# Side-chain replacements in a nanobody directed at a tail fiber assembly protein

The site on this Lactobacillaceae tail fiber assembly protein posed a mixed chemical problem. Its strands and loops presented aromatic and aliphatic side chains among polar ones, so a binder had to cover nonpolar surface while still supplying hydrogen-bond partners. All structures and changes in binding described here were computed, and none was checked by experiment.

Target sequence: MNYDNSVLENVYVYEPLNPWGYNVLILNEGEEVPSGCTTIVPPDIDRPKFNSDTQKWESAPASPVAPSEMQQIVIQQAKTIAQMQQMLMQQSKDIAELKGANA

Starting nanobody: QVQLVESGGGLVQAGGSLRLSCTASGRTDSIYDVAWFRQAPGKERDRVSAIRWSDGRTWYHDSVKGRFTISRDNAKNTVYLQMNSLKPEDTAVYYCAAVVRLGSDSRYFRFYWGQGTQVTVSS

Predicted starting complex, target first:
């Protein structure tokens, strides 16, 4: 700019985070709002989470103690299920071989 | 981290004036901007005015230009919003926010909000 500019020409936009929260970006006026960002100002509430369906900020529930423990339980259960599925497939194969041999 | 405390709100007749104050404490050397926002019942929070901490450049929403003036007192770590020619539609809770860069090279910032001060303009 070739003249004294005593005026700010910017806007704030907000990038929602998971599981809640946001980052603030400062754009020059006229810049395109990045994908996944909103111009709706977050209120000062506990654990602000942006709901894209309602276009509103709402309070997220407090994180449960030990979500990593629950994740570990789910992972172990999934491994157990996969092992049982493999055993069932092997049993089905063994049964089919026995039936073919008698047939 | 930055703490902000607003003051100066109240009840005033239309055409009157109020001066809001926002005093910052904590890591005030990290402040990039201070902005005033307002929120009327049932409405979204909107930015009213802002001041760049380093050079004093200002921004005003079109609805308040010529009526509101933002300023800073460096010695007191305080930002003022002088509100003149107040209208009933200026009725809202006014919040100040400190805008702080998340890292020295980050494009991202964080807000630290004050608790808000009520301004009520009666006709």
């Amino acid at each position: 700019m070739n003249y004294d500019n005593s005026v700010l020409e910017n806007v704030y936009v907000y990038e929602p985070l998971n599981p809640w929260g946001y980052n603030v970006l400062i754009l020059n006026e006229g810049e395109e709002v990045p994908s996944g960002c909103t111009t709706i100002v977050p209120p000062d509430i506990d654990r602000p989470k942006f709901n894209s369906d309602t276009q509103k900020w709402e309070s997220a529930p407090a994180s449960p103690v030990a979500p990593s423990e629950m994740q570990q339980i789910v992972i172990q259960q999934a491994k157990t299920i996969a092992q049982m599925q493999q055993m069932l497939m092997q049993q089905s194969k063994d049964i089919a071989e026995l039936k073919g041999a008698n047939a | 981290q930055v703490q902000l405390v607003e003051s100066g709100g109240g009840l005033v007749q239309a055409g009157g004036s109020l001066r809001l104050s926002c005093t910052a404490s904590g890591r005030t050397d990290s402040i990039y901007d201070v902005a005033w926002f307002r929120q009327a019942p049932g409405k979204e929070r909107d930015r009213v005015s802002a001041i760049r901490w380093s050079d004093g450049r200002t921004w005003y929403h079109d609805s308040v230009k010529g009526r509101f003036t933002i300023s800073r007192d460096n010695a007191k770590n305080t930002v003022y919003l002088q509100m003149n020619s107040l209208k009933p539609e200026d009725t809202a809770v006014y919040y100040c926010a400190a805008v702080v860069r998340l890292g020295s090279d980050s494009r991202y910032f964080r807000f630290y909000w004050g608790q808000g001060t009520q301004v009520t303009v009666s006709s």

Residues are numbered sequentially along each chain, without an antibody numbering scheme. Every replacement was made in the nanobody, and each variant was compared with the template, the best design up to that step.

## 1. Y108→D and F109→L

In CDR3, Y108 lay against target E15, N23 and L25, while F109 paired its backbone with target V24 and covered V24 and I26. The variant ranked far lower. No reliable pose emerged, but removing neighboring rings and putting an acid near target E15 could both have been costly.

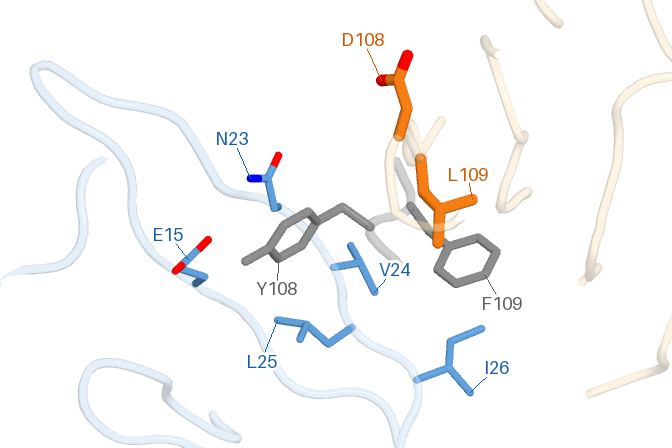
Y108→D and F109→L, overlaid on the earlier pose near target E15 and N23–I26, with old side chains gray, new ones orange and target residues blue. Here and below, any dashes link polar atoms that lie close in one sampled model; the text goes by what most predictions agree on, which may be fewer bonds.

## 2. Y108→F and F111→W

Y108 again started against target E15, N23 and L25, and F111 rested on target Y12, Y14 and V24. The pair was predicted to impair binding severely. The complex could not be modelled with confidence; tryptophan may have been too bulky, or the tyrosine hydroxyl may have mattered.

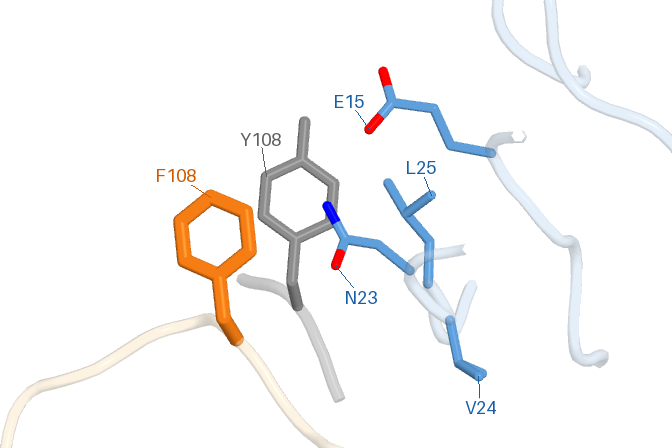
Y108→F, overlaid on the earlier pose beside target E15, N23, V24 and L25.

## 3. T28→I and F111→L

T28 in CDR1 had no persistent target contact, whereas F111 met target Y12, Y14 and V24. This variant ranked higher and became the template. I28 also made no lasting contact, and L111 lay against target Y22 and V24. Binder R47 gained a hydrogen bond to target Y12, while Y108 left target E15. Leucine may have fitted better among the aromatic rings, although neither replacement was tested alone.

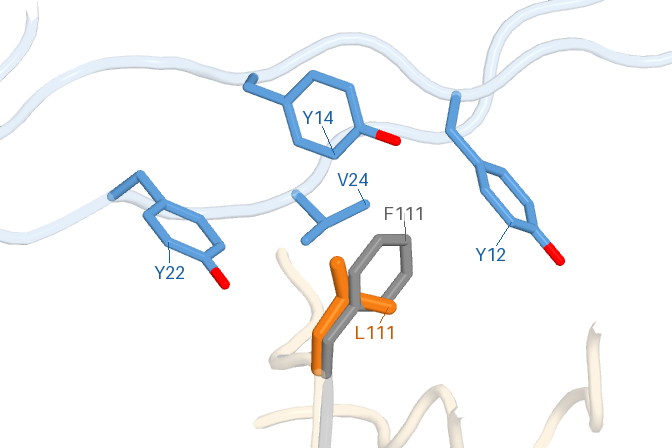
F111→L among target Y12, Y14, Y22 and V24.

## 4. G103→S and F109→L

G103 in CDR3 did not steadily touch the target; F109 lay over target V24 and I26. The result was far inferior by the score. Without a dependable pose, the loss of glycine's backbone freedom could not be separated from the loss of the ring.

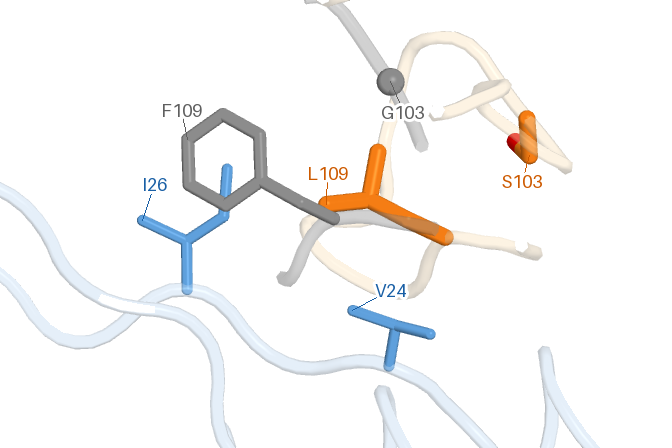
F109→L and G103→S, with target V24 and I26.

## 5. F109→L

F109, backbone-paired with target V24 and in contact with I26, was replaced alone. Predicted binding was strongly impaired, and the placement of the nanobody became uncertain. In this template the loop apparently needed the larger, flat side chain, a need that could also account for steps 1 and 4.

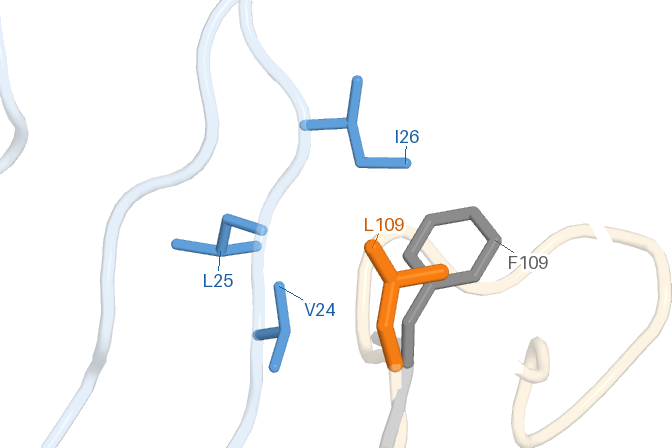
F109→L, overlaid on the earlier pose at target V24, L25 and I26.

## 6. D33→G and R57→K

D33 in CDR1 hydrogen-bonded to target Y12, and R57 in CDR2 ran along target S6, V7 and L8. The variant ranked much lower and yielded no trustworthy pose. Glycine could not supply the side-chain hydrogen bond, and lysine lacked arginine's flat guanidinium group; either might have been responsible.

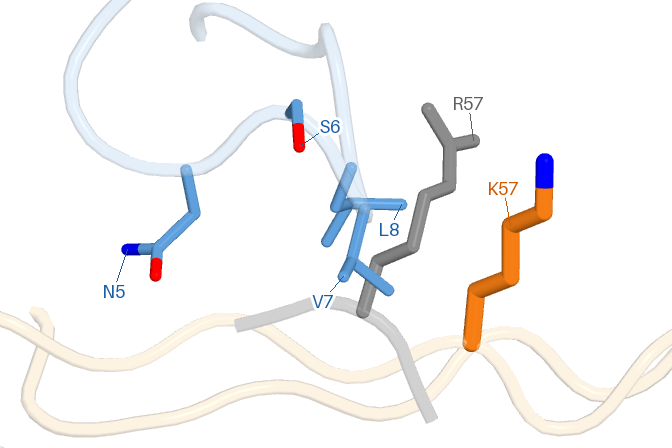
R57→K alongside target N5, S6, V7 and L8.

## 7. R107→S and F109→L

R107 leaned on target L25, and F109 on target V24 and I26. Together the replacements were predicted to improve binding, and both entered the template.

The pose shifted, and S107 only grazed target N23. L109 kept the contacts of F109 and added a hydrogen bond from its backbone to N23. Binder W59 and W113 gained hydrogen bonds to the target backbone at N10 and P42, respectively. L111 exchanged target V24 for Y14, and Y108 left target L25. Only R107→S distinguished this variant from step 5, so shortening that side chain probably allowed a seating that suited leucine. Serine was not tested alone.

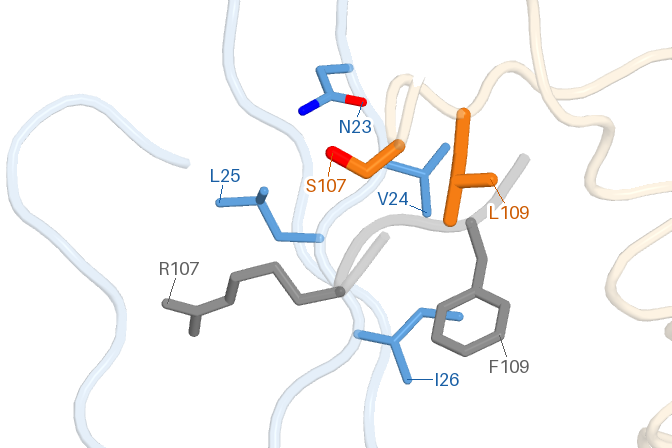
R107→S and F109→L along target N23–I26.

## 8. D55→K and Y108→Q

D55 in CDR2 had no regular partner on the target, and Y108 lay against target N23. This design was markedly inferior by the score. K55 found no partner either, and Q108 scarcely reached N23. Hydrogen bonds from binder R47 to target N10, and from W59 to target N10 and E29, disappeared. The ring may have steadied the pose, though the charge reversal could also have contributed.

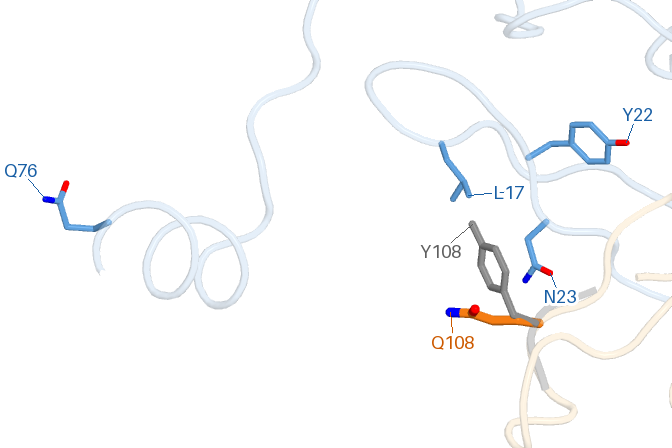
Y108→Q near target L17, Y22, N23 and Q76.

## 9. Y32→F and A35→M

In CDR1, Y32 rested on target I26, and A35 lightly brushed target Y12. The variant ranked far below the template. F32 retained I26, M35 pressed against Y12, and binder R52 gained a hydrogen bond to target N10. However, framework F37 lost its contact with Y12, and R47 its bonds to N10. Methionine may have crowded an already occupied space.

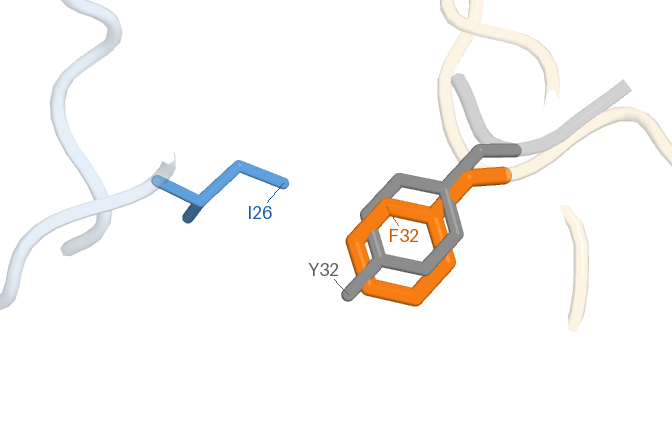
Y32→F beside target I26.

## 10. G103→S and L109→F

G103 still lacked a steady contact, while L109 engaged target N23, V24 and I26. The pair was predicted to impair binding greatly. S103 made no lasting contact, and F109 held V24 and I26 but lost the hydrogen bond to N23. The pose shifted: L111 regained target V24, but the R47 and W59 bonds lost in step 8 broke again. The ring may have undone the seating reached in step 7, although a cost from serine remained possible.

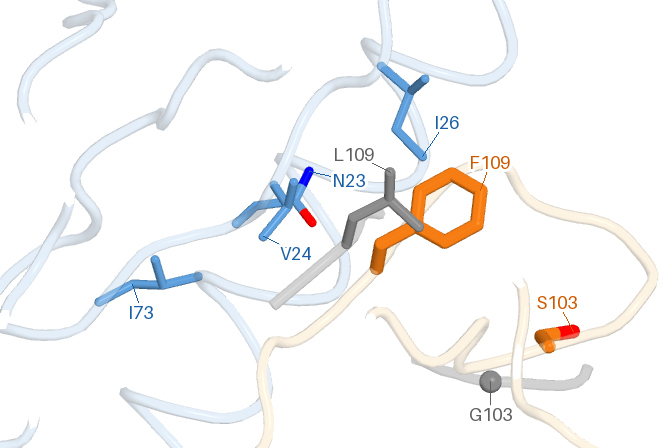
L109→F and G103→S, with target N23, V24, I26 and I73.

## 11. V99→A

V99 in CDR3 sat against target Y12. The alanine variant ranked far lower and could not be positioned reliably. As this was the only replacement, valine's extra methyl groups were probably needed to fill the space beside the ring or to support the loop.

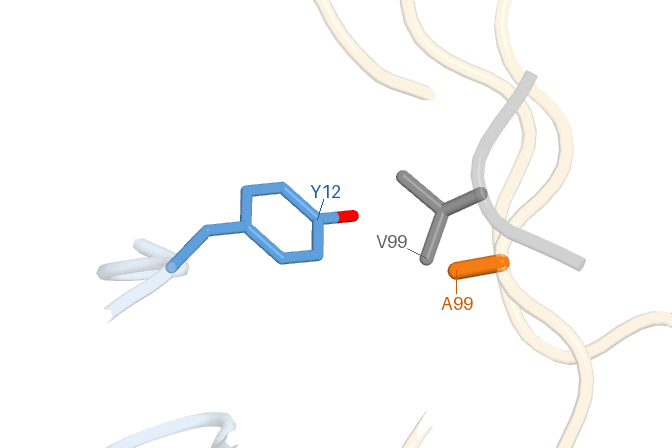
V99→A next to target Y12.

## 12. S106→E and L111→D

S106 had no consistent target contact, whereas L111 nestled among target Y14, Y22 and P42. The outcome was far inferior by the score, with no credible pose. Burying a carboxylate in that largely nonpolar niche was the likelier cause, though glutamate's share was unresolved.

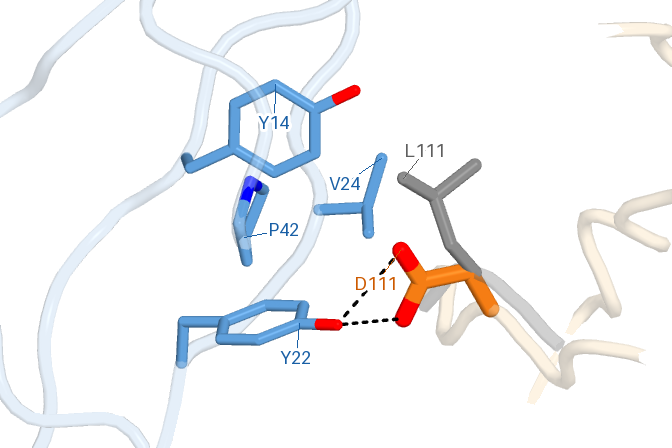
L111→D among target Y14, Y22, V24 and P42.

## 13. L102→S and L109→Y

L102 in CDR3 touched target I73 on a helix, and L109 engaged target N23, V24 and I26. The variant ranked lower, though less drastically than in the preceding step. S102 lost I73, and Y109 kept V24 and I26 without the bond to N23. Y108 regained target L25, but hydrogen bonds from R47 and W59 to target N10, and from W113 to target P42, were lost. Both reduced helix contact and a ring at 109 plausibly contributed.

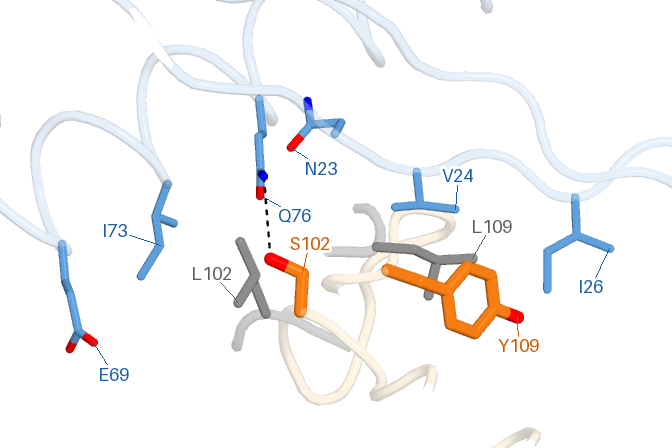
L102→S and L109→Y, with target N23, V24, I26, E69, I73 and Q76.

## 14. T58→V and L109→I

T58 in CDR2 paired its backbone with target S6 and L8, and its side chain hydrogen-bonded to the S6 backbone. L109 lay along target N23, V24 and I26. A large impairment of binding was predicted, and no pose was well defined. Valine lacked the hydroxyl, and isoleucine branched closer to the backbone; either might have disturbed the pairing.

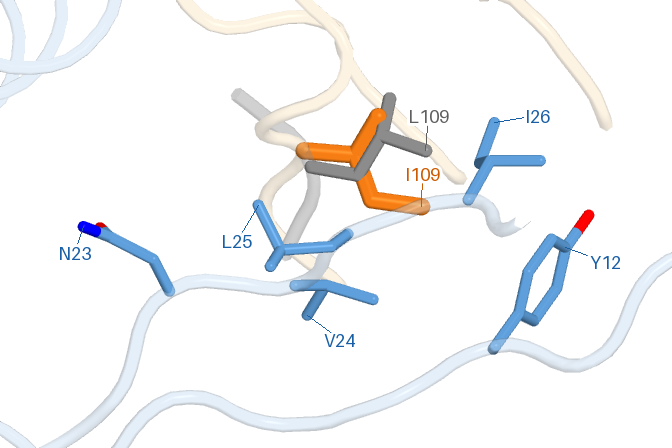
L109→I near target Y12 and N23–I26.

## 15. Y112→R

Y112 in CDR3 made only glancing contact with target E69. The arginine variant was superior by the score and became the template. R112 formed a salt bridge with E69. Binder R110 also gained a hydrogen bond to target Q72, and R57 and L111 regained target V7 and V24, respectively. The gain belonged to this replacement alone, most likely because a long, positive side chain complemented the acid on the helix.

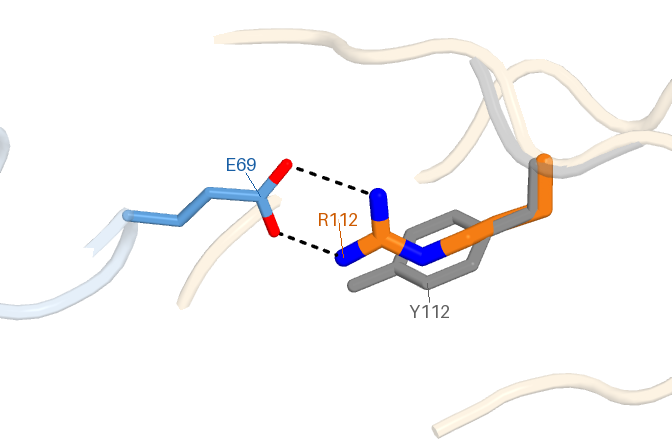
Y112→R beside target E69.

## 16. T58→W and L109→E

T58 was backbone-paired with target S6 and L8, and L109 covered target V24 and I26. The design ranked much lower, and its pose was unresolved. A charge against those aliphatic residues was probably unfavorable, and tryptophan may have distorted the CDR2 pairing.

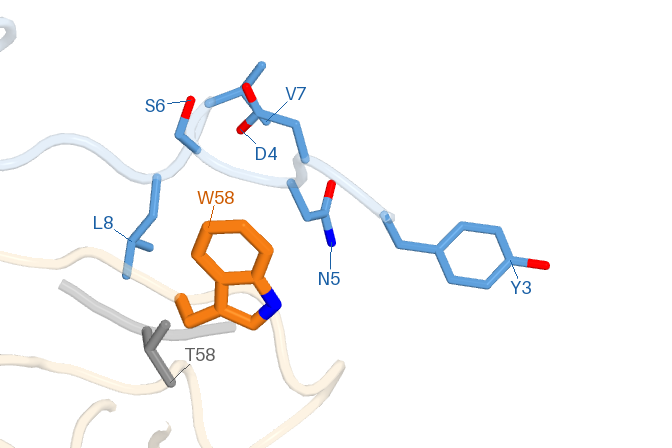
T58→W alongside target Y3–L8.

## 17. D33→Y and T58→L

D33 touched and hydrogen-bonded to target Y12, while T58 paired with target S6 and L8. These replacements were predicted to impair binding sharply. The nanobody adopted a different pose, with Y33 against target Y12, M84 and L88, and L58 just reaching L88. The new nonpolar contacts apparently did not compensate for the lost hydrogen bonds.

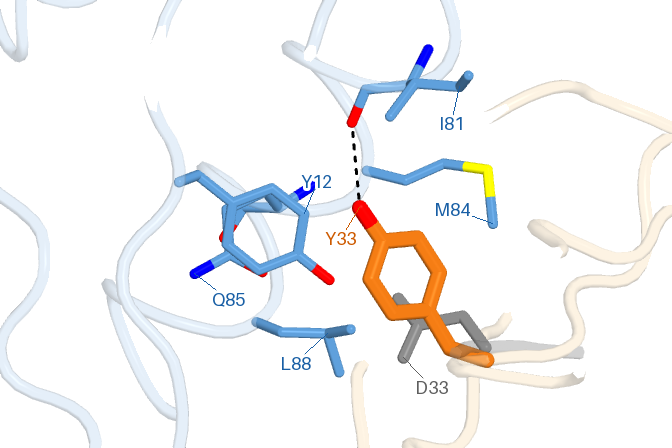
D33→Y, with the old binder overlaid on the new pose, near target Y12, I81, M84, Q85 and L88.

## 18. A50→Y and T58→I

A50 in CDR2 only skimmed target Y12, and T58 paired with target S6 and L8. The variant was greatly inferior by the score. Y50 lay against L8 and Y12, and I58 kept the pairing with L8 alone. Binder R45 left target V41, and R47 and W59 lost hydrogen bonds to target N10. As suggested in step 9, added bulk near Y12 may have displaced neighbors, though isoleucine could share the blame.

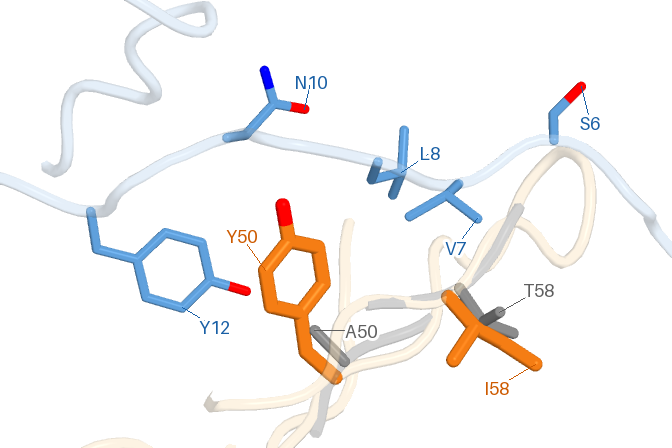
A50→Y and T58→I near target S6, V7, L8, N10 and Y12.

## 19. D33→R and T58→S

D33 was hydrogen-bonded to target Y12, and T58 to the target backbone at S6 and L8. The pair ranked far lower. R33 contacted target L8, Y12 and I26 and formed a salt bridge and a hydrogen bond with target E9, but lost the bond to Y12. S58 hardly touched L8. Binder F37, R45 and R47 lost interactions with target Y12, V41 and N10, respectively. The new salt bridge seemingly did not repay this disruption.

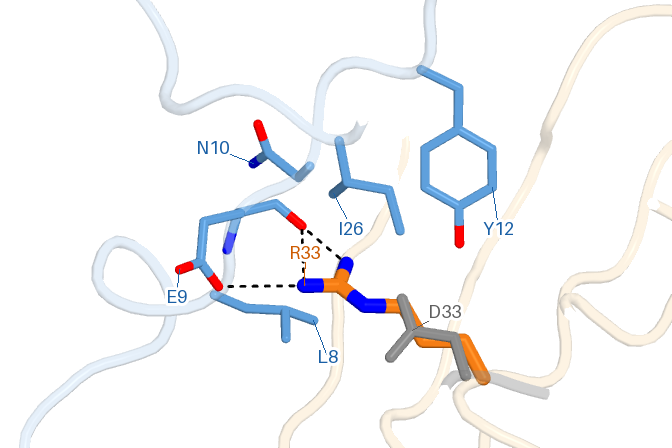
D33→R among target L8, E9, N10, Y12 and I26.

## The resulting design and the preferences of the site

The best design was that of step 15, carrying T28→I, R107→S, F109→L, F111→L and Y112→R. It ranked far higher than the starting nanobody, and its interface was predicted with confidence.

Final nanobody: QVQLVESGGGLVQAGGSLRLSCTASGRIDSIYDVAWFRQAPGKERDRVSAIRWSDGRTWYHDSVKGRFTISRDNAKNTVYLQMNSLKPEDTAVYYCAAVVRLGSDSSYLRLRWGQGTQVTVSS

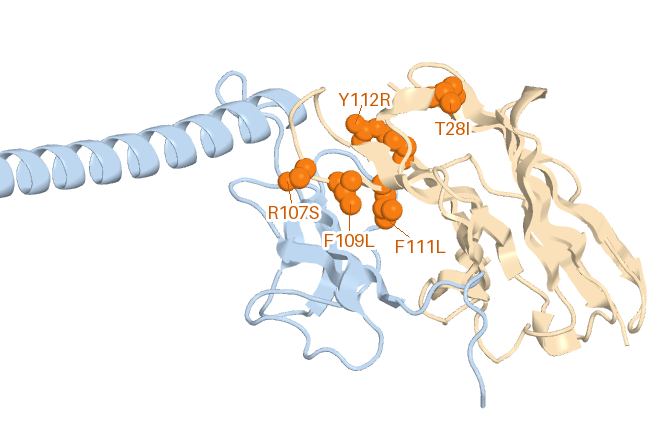
The final complex, with the target pale blue, the nanobody pale orange and side chains differing from the start as orange spheres.

The predictions favored backbone pairing from binder T58 to target S6 and L8, and from L109 to target V24. Around target Y12 they favored D33 as a hydrogen-bond partner, V99 and F37 as nonpolar neighbors, and small residues at 35 and 50. Hydrogen bonds from R47 and W59 to target N10 were repeatedly missing from lower-ranking variants.

In CDR3, the preferred combination was leucine at 109 together with serine at 107, tyrosine at 108, and leucine at 111 among the target's rings. Toward the helix, L102 covered target I73, while R110 and R112 met target E69 with positive charge.

The models argued against acids at 109 or 111, extra bulk near target Y12, a smaller residue at 99, and replacing D33 or T58. Of these, only the warning at 99 came from an isolated replacement. New contacts were not favored when they came at the expense of the established hydrogen bonds.